# Nanobody designs against a heavy metal sensor histidine kinase

The target is a heavy metal sensor signal transduction histidine kinase from Pseudomonadota, possibly a single domain of it.

Target sequence: MKVLPMTWQRLVNDAGQTCPRCRDTGSEVQAAVERLRQALAPLGVEPQLQTQELSEATFLAEPVVSNRILINGEPIEHWLGAQTGTSPCCEQCGDNECRTLAMDGQTYEVIPQALIVRAGLIAATRMLDSTLPS

Starting nanobody, numbered sequentially rather than by an antibody scheme: QVQLVESGGGLVQAGASLRLSCAASGSINDSDLGIEGWYRQAPGKQRELVAAIYDFIGRINYADSVKGRFTISRDRAKNMVYLQMNSLKPEDTAVYYCNFFEVGEPELEDSWGQGTQVTVSS

A model of the two together, with the target as the first chain:
């Protein structure tokens, strides 16, 4: 069984709260991982999700790290050919610019599960191609 | 909503061949996220994958027990999936189901049909 590592990073403030865009993306990530698990199991690939809480200090140093999804070590935008952008954060994140994903003329503050599933399948394809030894 | 109809099963002797057909009706997205496959379930056992076409990697996967004997194929124009079963063995006895699965779609629990019975006598 091969593991497809997935990491979702988000700001959690000192009160233990996360903003609505991160919360909603978290729901989409959980749904996407389950669909990937079902689709990839017959191929011997298991997605493994780790969630990372970022401190306020880490967020203030680089706000675009919050709500970032890594698949096999690469940002989801890498797999999709998408662009990382920013938009004004919610009130819980102050006067900062928070991460967006831009693709095909659309901008997403909440990353939909369909895009996460697509990125996961592309990454899994790369993994399966590299395992042809002899 | 897709409806699937399996056909081509029957009672045969060991060593014989059968060809199963799967007709799909309704809307099927022609996307890279599709999996078209044949599954089987013997009495008292769980449904297992027999053969599948994984569109997102352009690959066909076979269960080890059928490699070299079974061949899956697809006719996109007719919306059909086939399973050619050669050198049949008694352990191939099962109800065979087809499925068209798109990873980004809702659950497929209601997509399973009644299947087609294959019985291989010794």
């Amino acid at each position: 069984m091969k593991v497809l590592p997935m990491t979702w990073q988000r700001l959690v403030n000192d009160a233990g709260q996360t903003c609505p865009r991160c919360r909603d993306t978290g729901s989409e990530v959980q749904a996407a991982v389950e669909r990937l698990r079902q689709a990839l199991a017959p191929l011997g690939v298991e997605p493994q999700l780790q969630t990372q809480e970022l401190s306020e200090a880490t967020f203030l140093a680089e706000p675009v790290v919050s709500n970032r999804i890594l698949i096999n070590g690469e940002p989801i935008e890498h797999w999709l050919g998408a662009q990382t952008g920013t938009s004004p954060c919610c009130e819980q994140c102050g006067d900062n610019e928070c991460r967006t994903l831009a693709m095909d003329g659309q901008t997403y503050e909440v990353i939909p599960q369909a895009l996460i599933v697509r990125a996961g399948l592309i990454a899994a394809t790369r993994m399966l191609d590299s395992t042809l030894p002899s | 909503q897709v409806q699937l109809v399996e056909s081509g099963g029957g009672l045969v002797q060991a060593g014989a061949s059968l060809r199963l057909s799967c007709a799909a009706s309704g809307s099927i997205n022609d996307s890279d996220l599709g999996i078209e496959g044949w599954y089987r379930q013997a009495p008292g056992k769980q449904r297992e994958l027999v053969a599948a076409i994984y569109d997102f990697i352009g690959r066909i996967n076979y269960a080890d027990s059928v490699k070299g004997r079974f061949t899956i194929s697809r006719d996109r124009a007719k919306n059909m999936v086939y399973l050619q079963m050669n050198s049949l063995k008694p352990e191939d006895t099962a109800v065979y189901y087809c499925n068209f699965f798109e990873v980004g779609e809702p659950e497929l629990e209601d997509s399973w049909g009644q299947g087609t019975q294959v019985t291989v006598s010794s």

All structures here, and all verdicts on whether a replacement helps, harms or leaves binding alone, are computed rather than measured.

## CDR2 and CDR3 against the target helices

The first design makes the replacement I57->S in CDR2, and it ranks lower than the starting nanobody, which remains the working design. I57 rests against T125 on a target helix, whereas the serine version cannot be placed on the target with confidence. Serine is small and polar, so the likely cost is the nonpolar surface that isoleucine lays against the threonine.

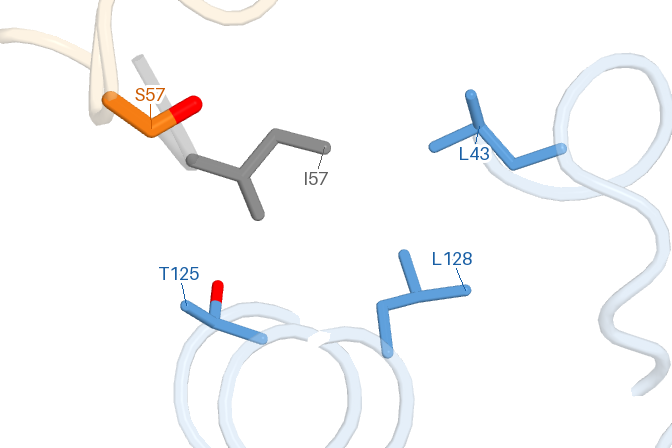
I57->S, overlaid on the earlier design's pose, with the old side chain in gray, the new one in orange and target L43, T125 and L128 in blue. These views use one predicted model apiece and draw its polar contacts as dashes; the description keeps to bonds found in a majority of the models.

With F101->N in CDR3, the design ranks lower. The phenylalanine covers target A39, a helix residue small enough to leave room for a broad ring. The asparagine variant has no dependable predicted arrangement, so its contacts are unknown, but a short amide is probably a poor substitute over this nonpolar spot.

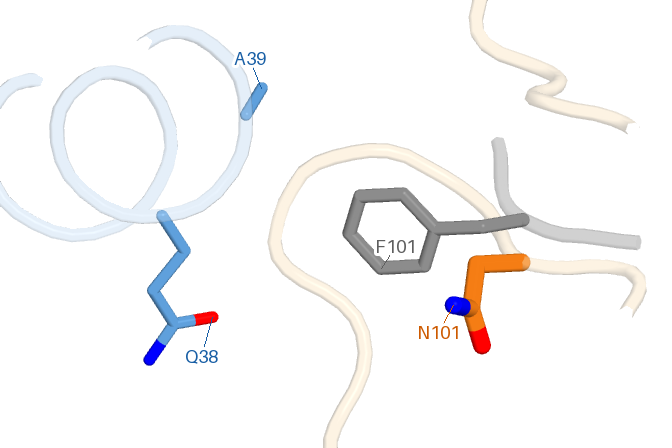
F101->N beside target Q38 and A39.

Back in CDR2, I57->V ranks below the working design. Valine keeps the branched, hydrophobic character of the isoleucine that meets target T125 and is only one carbon smaller, yet the modelled complex becomes uncertain. Taken with the serine result, this suggests that the position needs reach as well as a nonpolar surface.

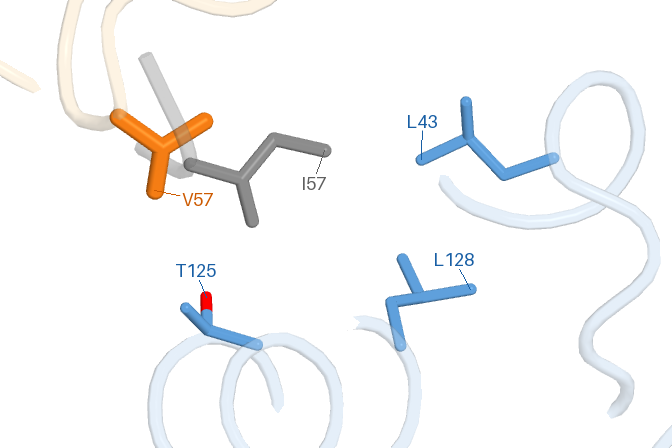
I57->V, overlaid on the earlier pose, with target L43, T125 and L128.

The CDR3 replacement V103->Q lowers the ranking. V103 sits among target A39, V117 and L121, spanning two helices, while its backbone hydrogen-bonds to target R35. No reliable placement emerges for the glutamine design. Glutamine could in principle keep the backbone bond, so the more plausible problem is a longer, polar side chain in a compact hydrophobic site.

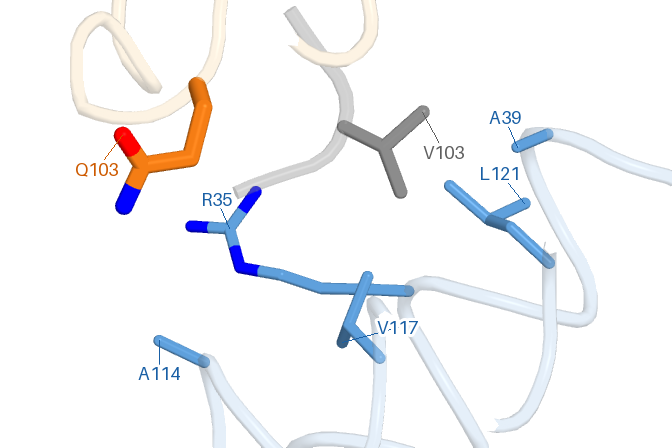
V103->Q, overlaid on the earlier pose, among target R35, A39, A114, V117 and L121.

A design carrying R59->M in CDR2 ranks lower. The arginine only grazes target L128, and with methionine the prediction does not settle on a binding mode. A nonpolar side chain might seem a natural neighbor for leucine, and so faint a starting contact does not explain the loss.

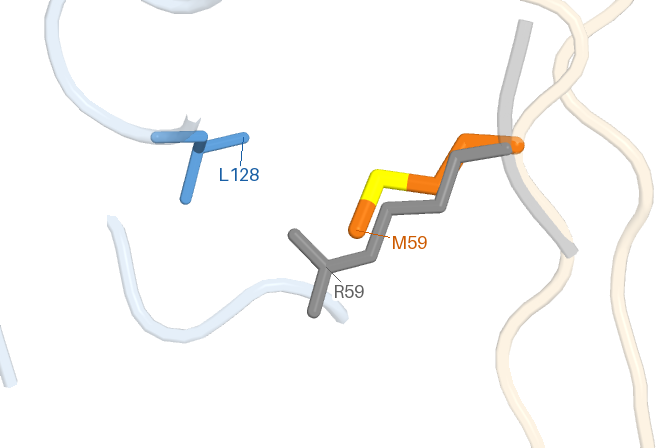
R59->M, overlaid on the earlier pose, near target L128.

At the same position, R59->W also ranks lower, leaving the starting sequence as the working design. Tryptophan offers far more nonpolar surface toward target L128, but it yields no trustworthy complex. Since both hydrophobic replacements lose ground, arginine's charge or its comfort in solvent may matter in a way the contacts do not show.

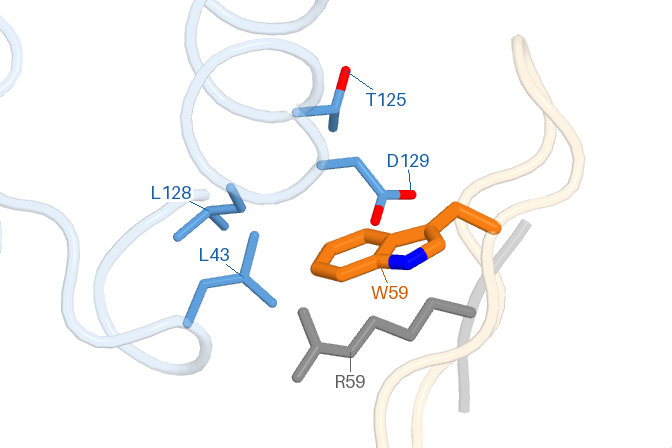
R59->W with target L43, T125, L128 and D129.

## The middle of CDR3

P106->G, in CDR3, ranks far higher and becomes part of the working design. The residue itself touches little: proline brushes target R35, and glycine brushes target A114 and L115. The larger changes lie around it. Binder V103 now packs against target R118 and binder L108 against target Q113, while binder L33 leaves target L121. Binder E105 gives up its backbone hydrogen bond to target R35 and ends up near the like charge of target D104.

Proline restricts the backbone and glycine frees it, so the gain probably comes from letting CDR3 settle along the target helix that carries Q113 and R118.

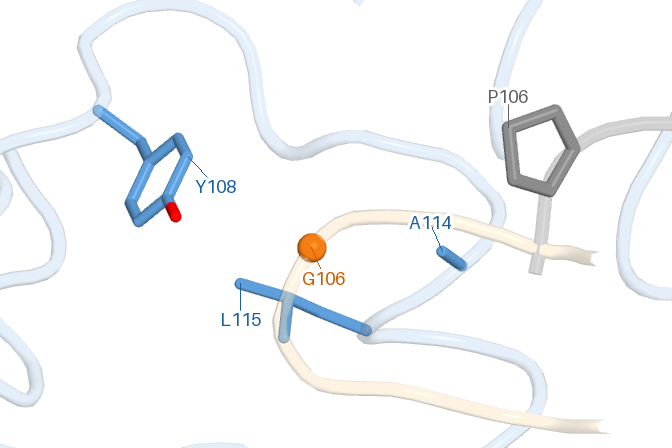
P106->G, with the old binder overlaid on the new pose, near target Y108, A114 and L115.

Next door, E105->R ranks far higher than the glycine design, and it too is carried forward. Where glutamate holds a negative charge close to target D104, arginine forms a salt bridge with that loop residue and lies against target M103 on the adjoining strand. Elsewhere, binder N61 gains packing with target P42, binder V103 with target L121, and the backbone of binder G104 bonds to target R118.

There are costs: the new arginine is near the positive target R118, binder F56 loses its backbone bond to target T125, and binder I57 parts from target L128. Turning a repulsion into an attraction appears to outweigh them comfortably.

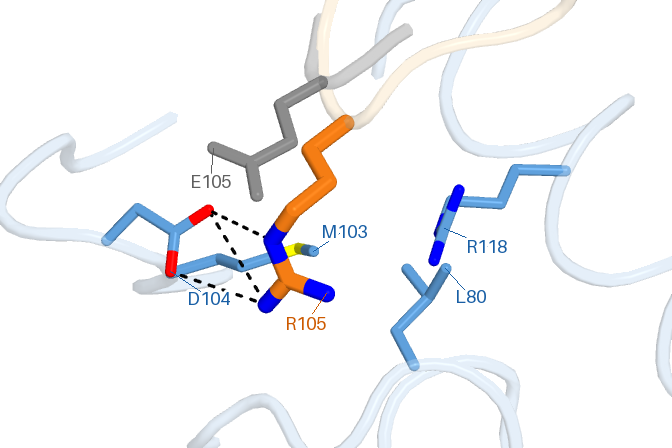
E105->R with target L80, M103, D104 and R118.

## Around target P42, R118 and R35

Y54->K in CDR2 puts the design far below the working design, which now holds G106 and R105. The tyrosine lies across target P42 and L43, and with lysine there is no convincing docked structure. A flat ring suits this hydrophobic stretch of helix, whereas lysine presumably covers it less well and brings a charge that is costly to shield from water.

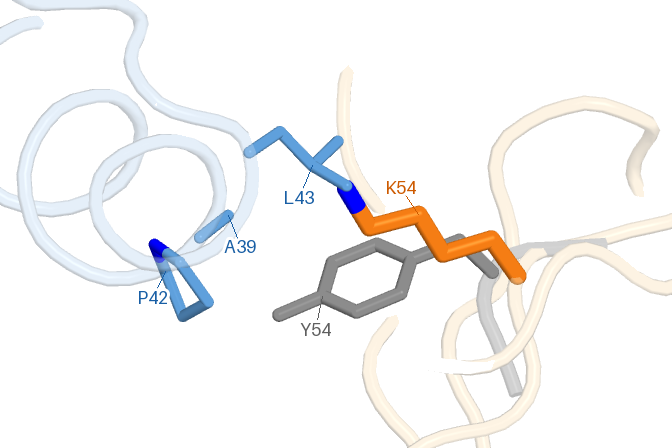
Y54->K, overlaid on the earlier pose, with target A39, P42 and L43.

The next design combines N61->D in CDR2 with G104->Y in CDR3 and ranks far lower. N61 packs against target P42 and hydrogen-bonds to its backbone, but aspartate hardly reaches it, consistent with losing the amide that can donate such a bond. Tyrosine at 104 makes no lasting target contact, where glycine bonds through its backbone to target R118. Packing also disappears between binder I35 and target A39, binder V103 and target L121, and binder R105 and target M103. This design alone cannot divide the loss between its two replacements.

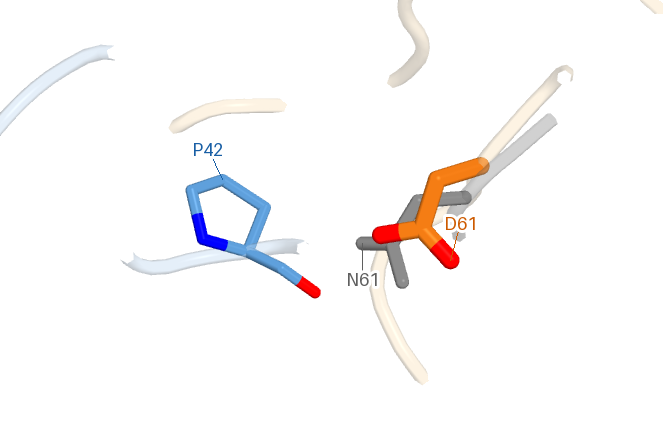
N61->D beside target P42.

In CDR1, L33->P ranks much lower. In the working design the leucine touches both R118 and L121 of the target, and proline keeps only R118. The backbone hydrogen bond to that arginine also moves from binder G104 to V103. Proline's shorter reach probably leaves target L121 less well covered, and its rigid backbone may reshape CDR1 as well.

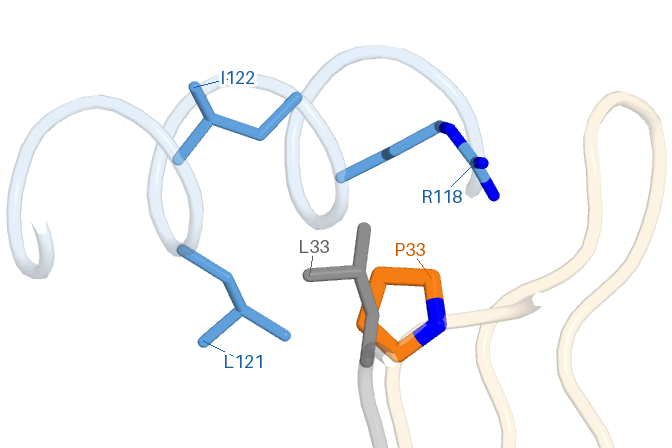
L33->P with target R118, L121 and I122.

The ranking falls a long way with D110->W, late in CDR3. The aspartate makes a salt bridge with target R35, and the tryptophan design cannot be positioned with any certainty. A bulky neutral ring cannot replace that charge pairing, which may help to hold this end of the loop against the helix.

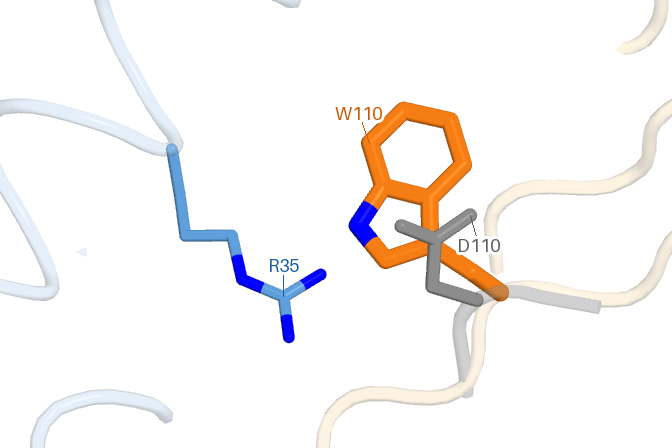
D110->W beside target R35.

## CDR3 near target D104, and the helix from R118 to L128

R105->N ranks lower than the working design. Asparagine hydrogen-bonds to target D104 and R118 and relieves the meeting of positive charges, but it gives up the salt bridge and the packing on target M103. Binder V103 also loses target L121, and binder G104 loses its bond to target R118. In CDR2, F56 regains its backbone bond to target T125 and I57 its contact with target L128. Even so, short neutral hydrogen bonds seem to be worth less here than arginine's charge and length together.

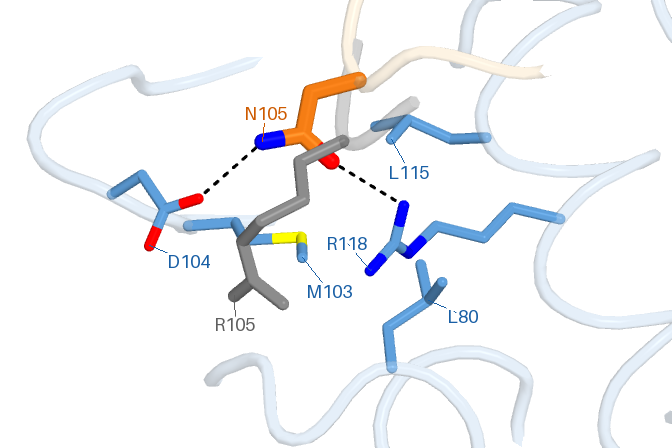
R105->N with target L80, M103, D104, L115 and R118.

With G104->D in the binder, the design ranks far lower. Glycine's backbone bond to target R118 vanishes, and the aspartate finds no stable partner despite carrying the opposite charge to that arginine. Binder V103 and R105 come off target L121 and M103 respectively, and binder N61 comes off target P42, although binder I57 picks up target L128. Losses on both sides of the replacement suggest that adding a side chain disturbs the shape of the loop.

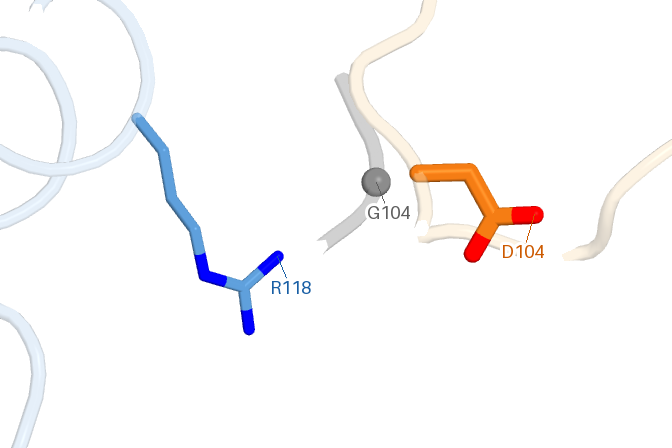
Binder G104->D near target R118.

Together, F56->A and I57->V in CDR2 rank far lower. F56 covers target L121, while alanine only skims target T125. Valine at 57 keeps target T125 but no longer reaches target L43. Binder I35 loses target A39, and binder V103 gains a backbone bond to target R118. Both replacements remove hydrophobic bulk, the probable cause of the drop. Since I57->V ranks lower by itself in the starting nanobody, the loss cannot be assigned to F56->A alone.

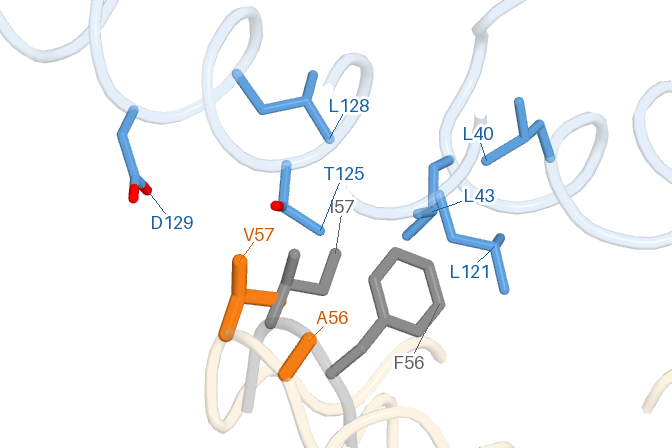
F56->A and I57->V with target L40, L43, L121, T125, L128 and D129.

G104->Y, now on its own, ranks far below the working design. The backbone bond to target R118 is again lost, and the ring makes no consistent contact in return. Binder F56 gains a backbone bond to target T125 and binder I57 trades target L43 for L128, while binder N61 and V103 lose their packing on target P42 and L121 respectively. Tyrosine is therefore enough for a large drop without N61->D, whose own effect stays unknown. With two such different residues as aspartate and tyrosine faring alike, the loop probably needs glycine's small size or backbone freedom.

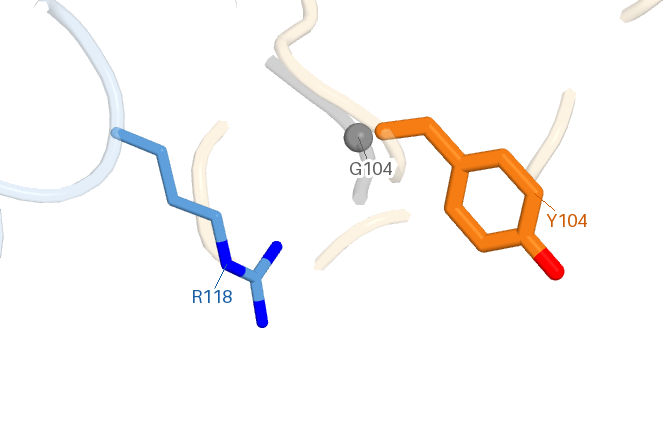
G104->Y near target R118.

A design with R105->W ranks lower. Tryptophan keeps the packing on target M103 and also lies against target R118, but it cannot form the salt bridge to target D104. Backbone bonds appear from binder F56 to target T125 and from binder V103 to target R118, while binder N61 loses its packing on target P42. Asparagine supplies polar contacts and tryptophan supplies packing, so arginine's advantage is plausibly that it combines packing with a complementary charge.

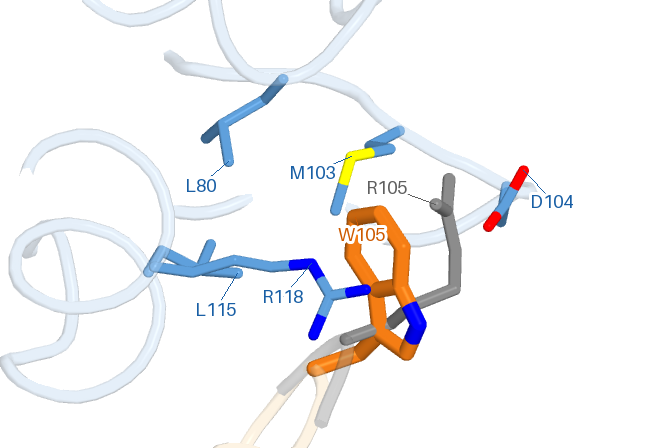
R105->W with target L80, M103, D104, L115 and R118.

Pairing S31->D in CDR1 with I57->M in CDR2 ranks higher, and both replacements enter the working design. S31 has no regular contact, whereas D31 makes a backbone hydrogen bond with target R118. Its negative charge may also suit that neighborhood, though no salt bridge is predicted. Methionine keeps isoleucine's contacts with target L43 and T125 and extends to target A124 and L128, in line with the idea that this position rewards reach.

Binder R59 now packs against target L128 and binder V103 gains a backbone bond to target R118, while binder I35 and Y54 lose their packing on target A39 and P42 respectively. Neither replacement is tested alone, so the credit belongs to the pair.

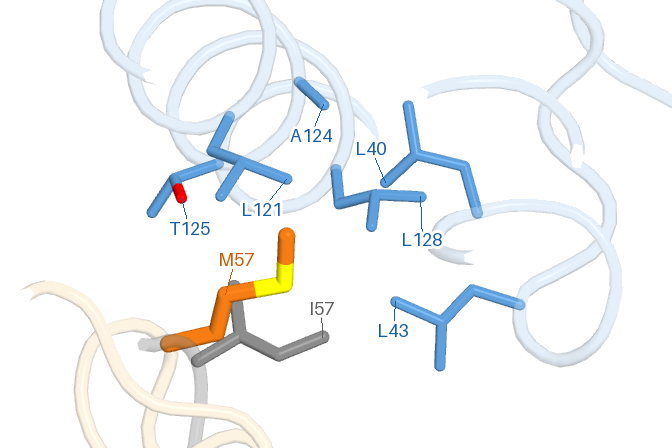
I57->M with target L40, L43, L121, A124, T125 and L128.

## The interface as a whole

The best design carries S31->D, I57->M, E105->R and P106->G. It ranks far higher than the starting nanobody, and its interface is predicted with confidence.

Final sequence: QVQLVESGGGLVQAGASLRLSCAASGSINDDDLGIEGWYRQAPGKQRELVAAIYDFMGRINYADSVKGRFTISRDRAKNMVYLQMNSLKPEDTAVYYCNFFEVGRGELEDSWGQGTQVTVSS

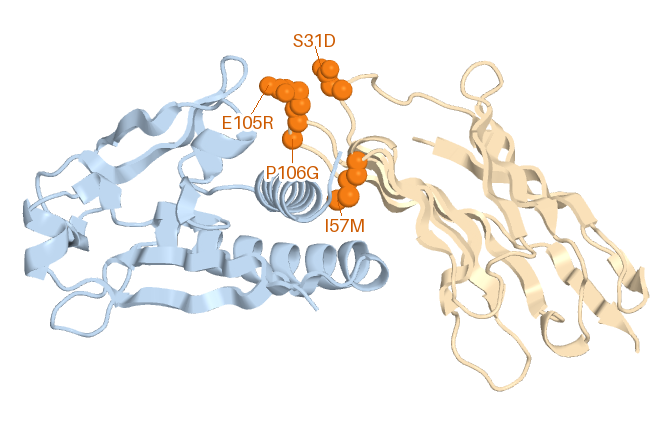
The whole final complex, with the target in pale blue, the binder in pale orange and the side chains that differ from the start as orange spheres.

The predictions favor generous nonpolar cover for the target's helices. Binder L49, Y54 and N61 hold the stretch around target P42 and L43, with Y54 and N61 also bonding to its backbone. Binder L33, F56 and V103 gather on target L121, while binder F101 and L108 meet target V117. Binder position 57 appears to suit a long hydrophobic side chain that spans target L43 to L128, and position 59 does best with arginine among the residues tried.

Around this core, predicted binding benefits from matched charges, with binder R105 facing target D104 and binder D110 facing target R35. Target R118 is engaged through backbone hydrogen bonds at binder D31, V103 and G104. Glycine is preferred at both 104 and 106 of the binder, probably because it lets CDR3 lie along that helix.

The computed rankings argue against shortening the hydrophobic side chains of CDR2, putting polar or charged residues in place of binder Y54, F101 or V103, and giving up either salt bridge. They also disfavor proline at binder 33 or 106, an acid at 105, and an acidic or bulky side chain at 104.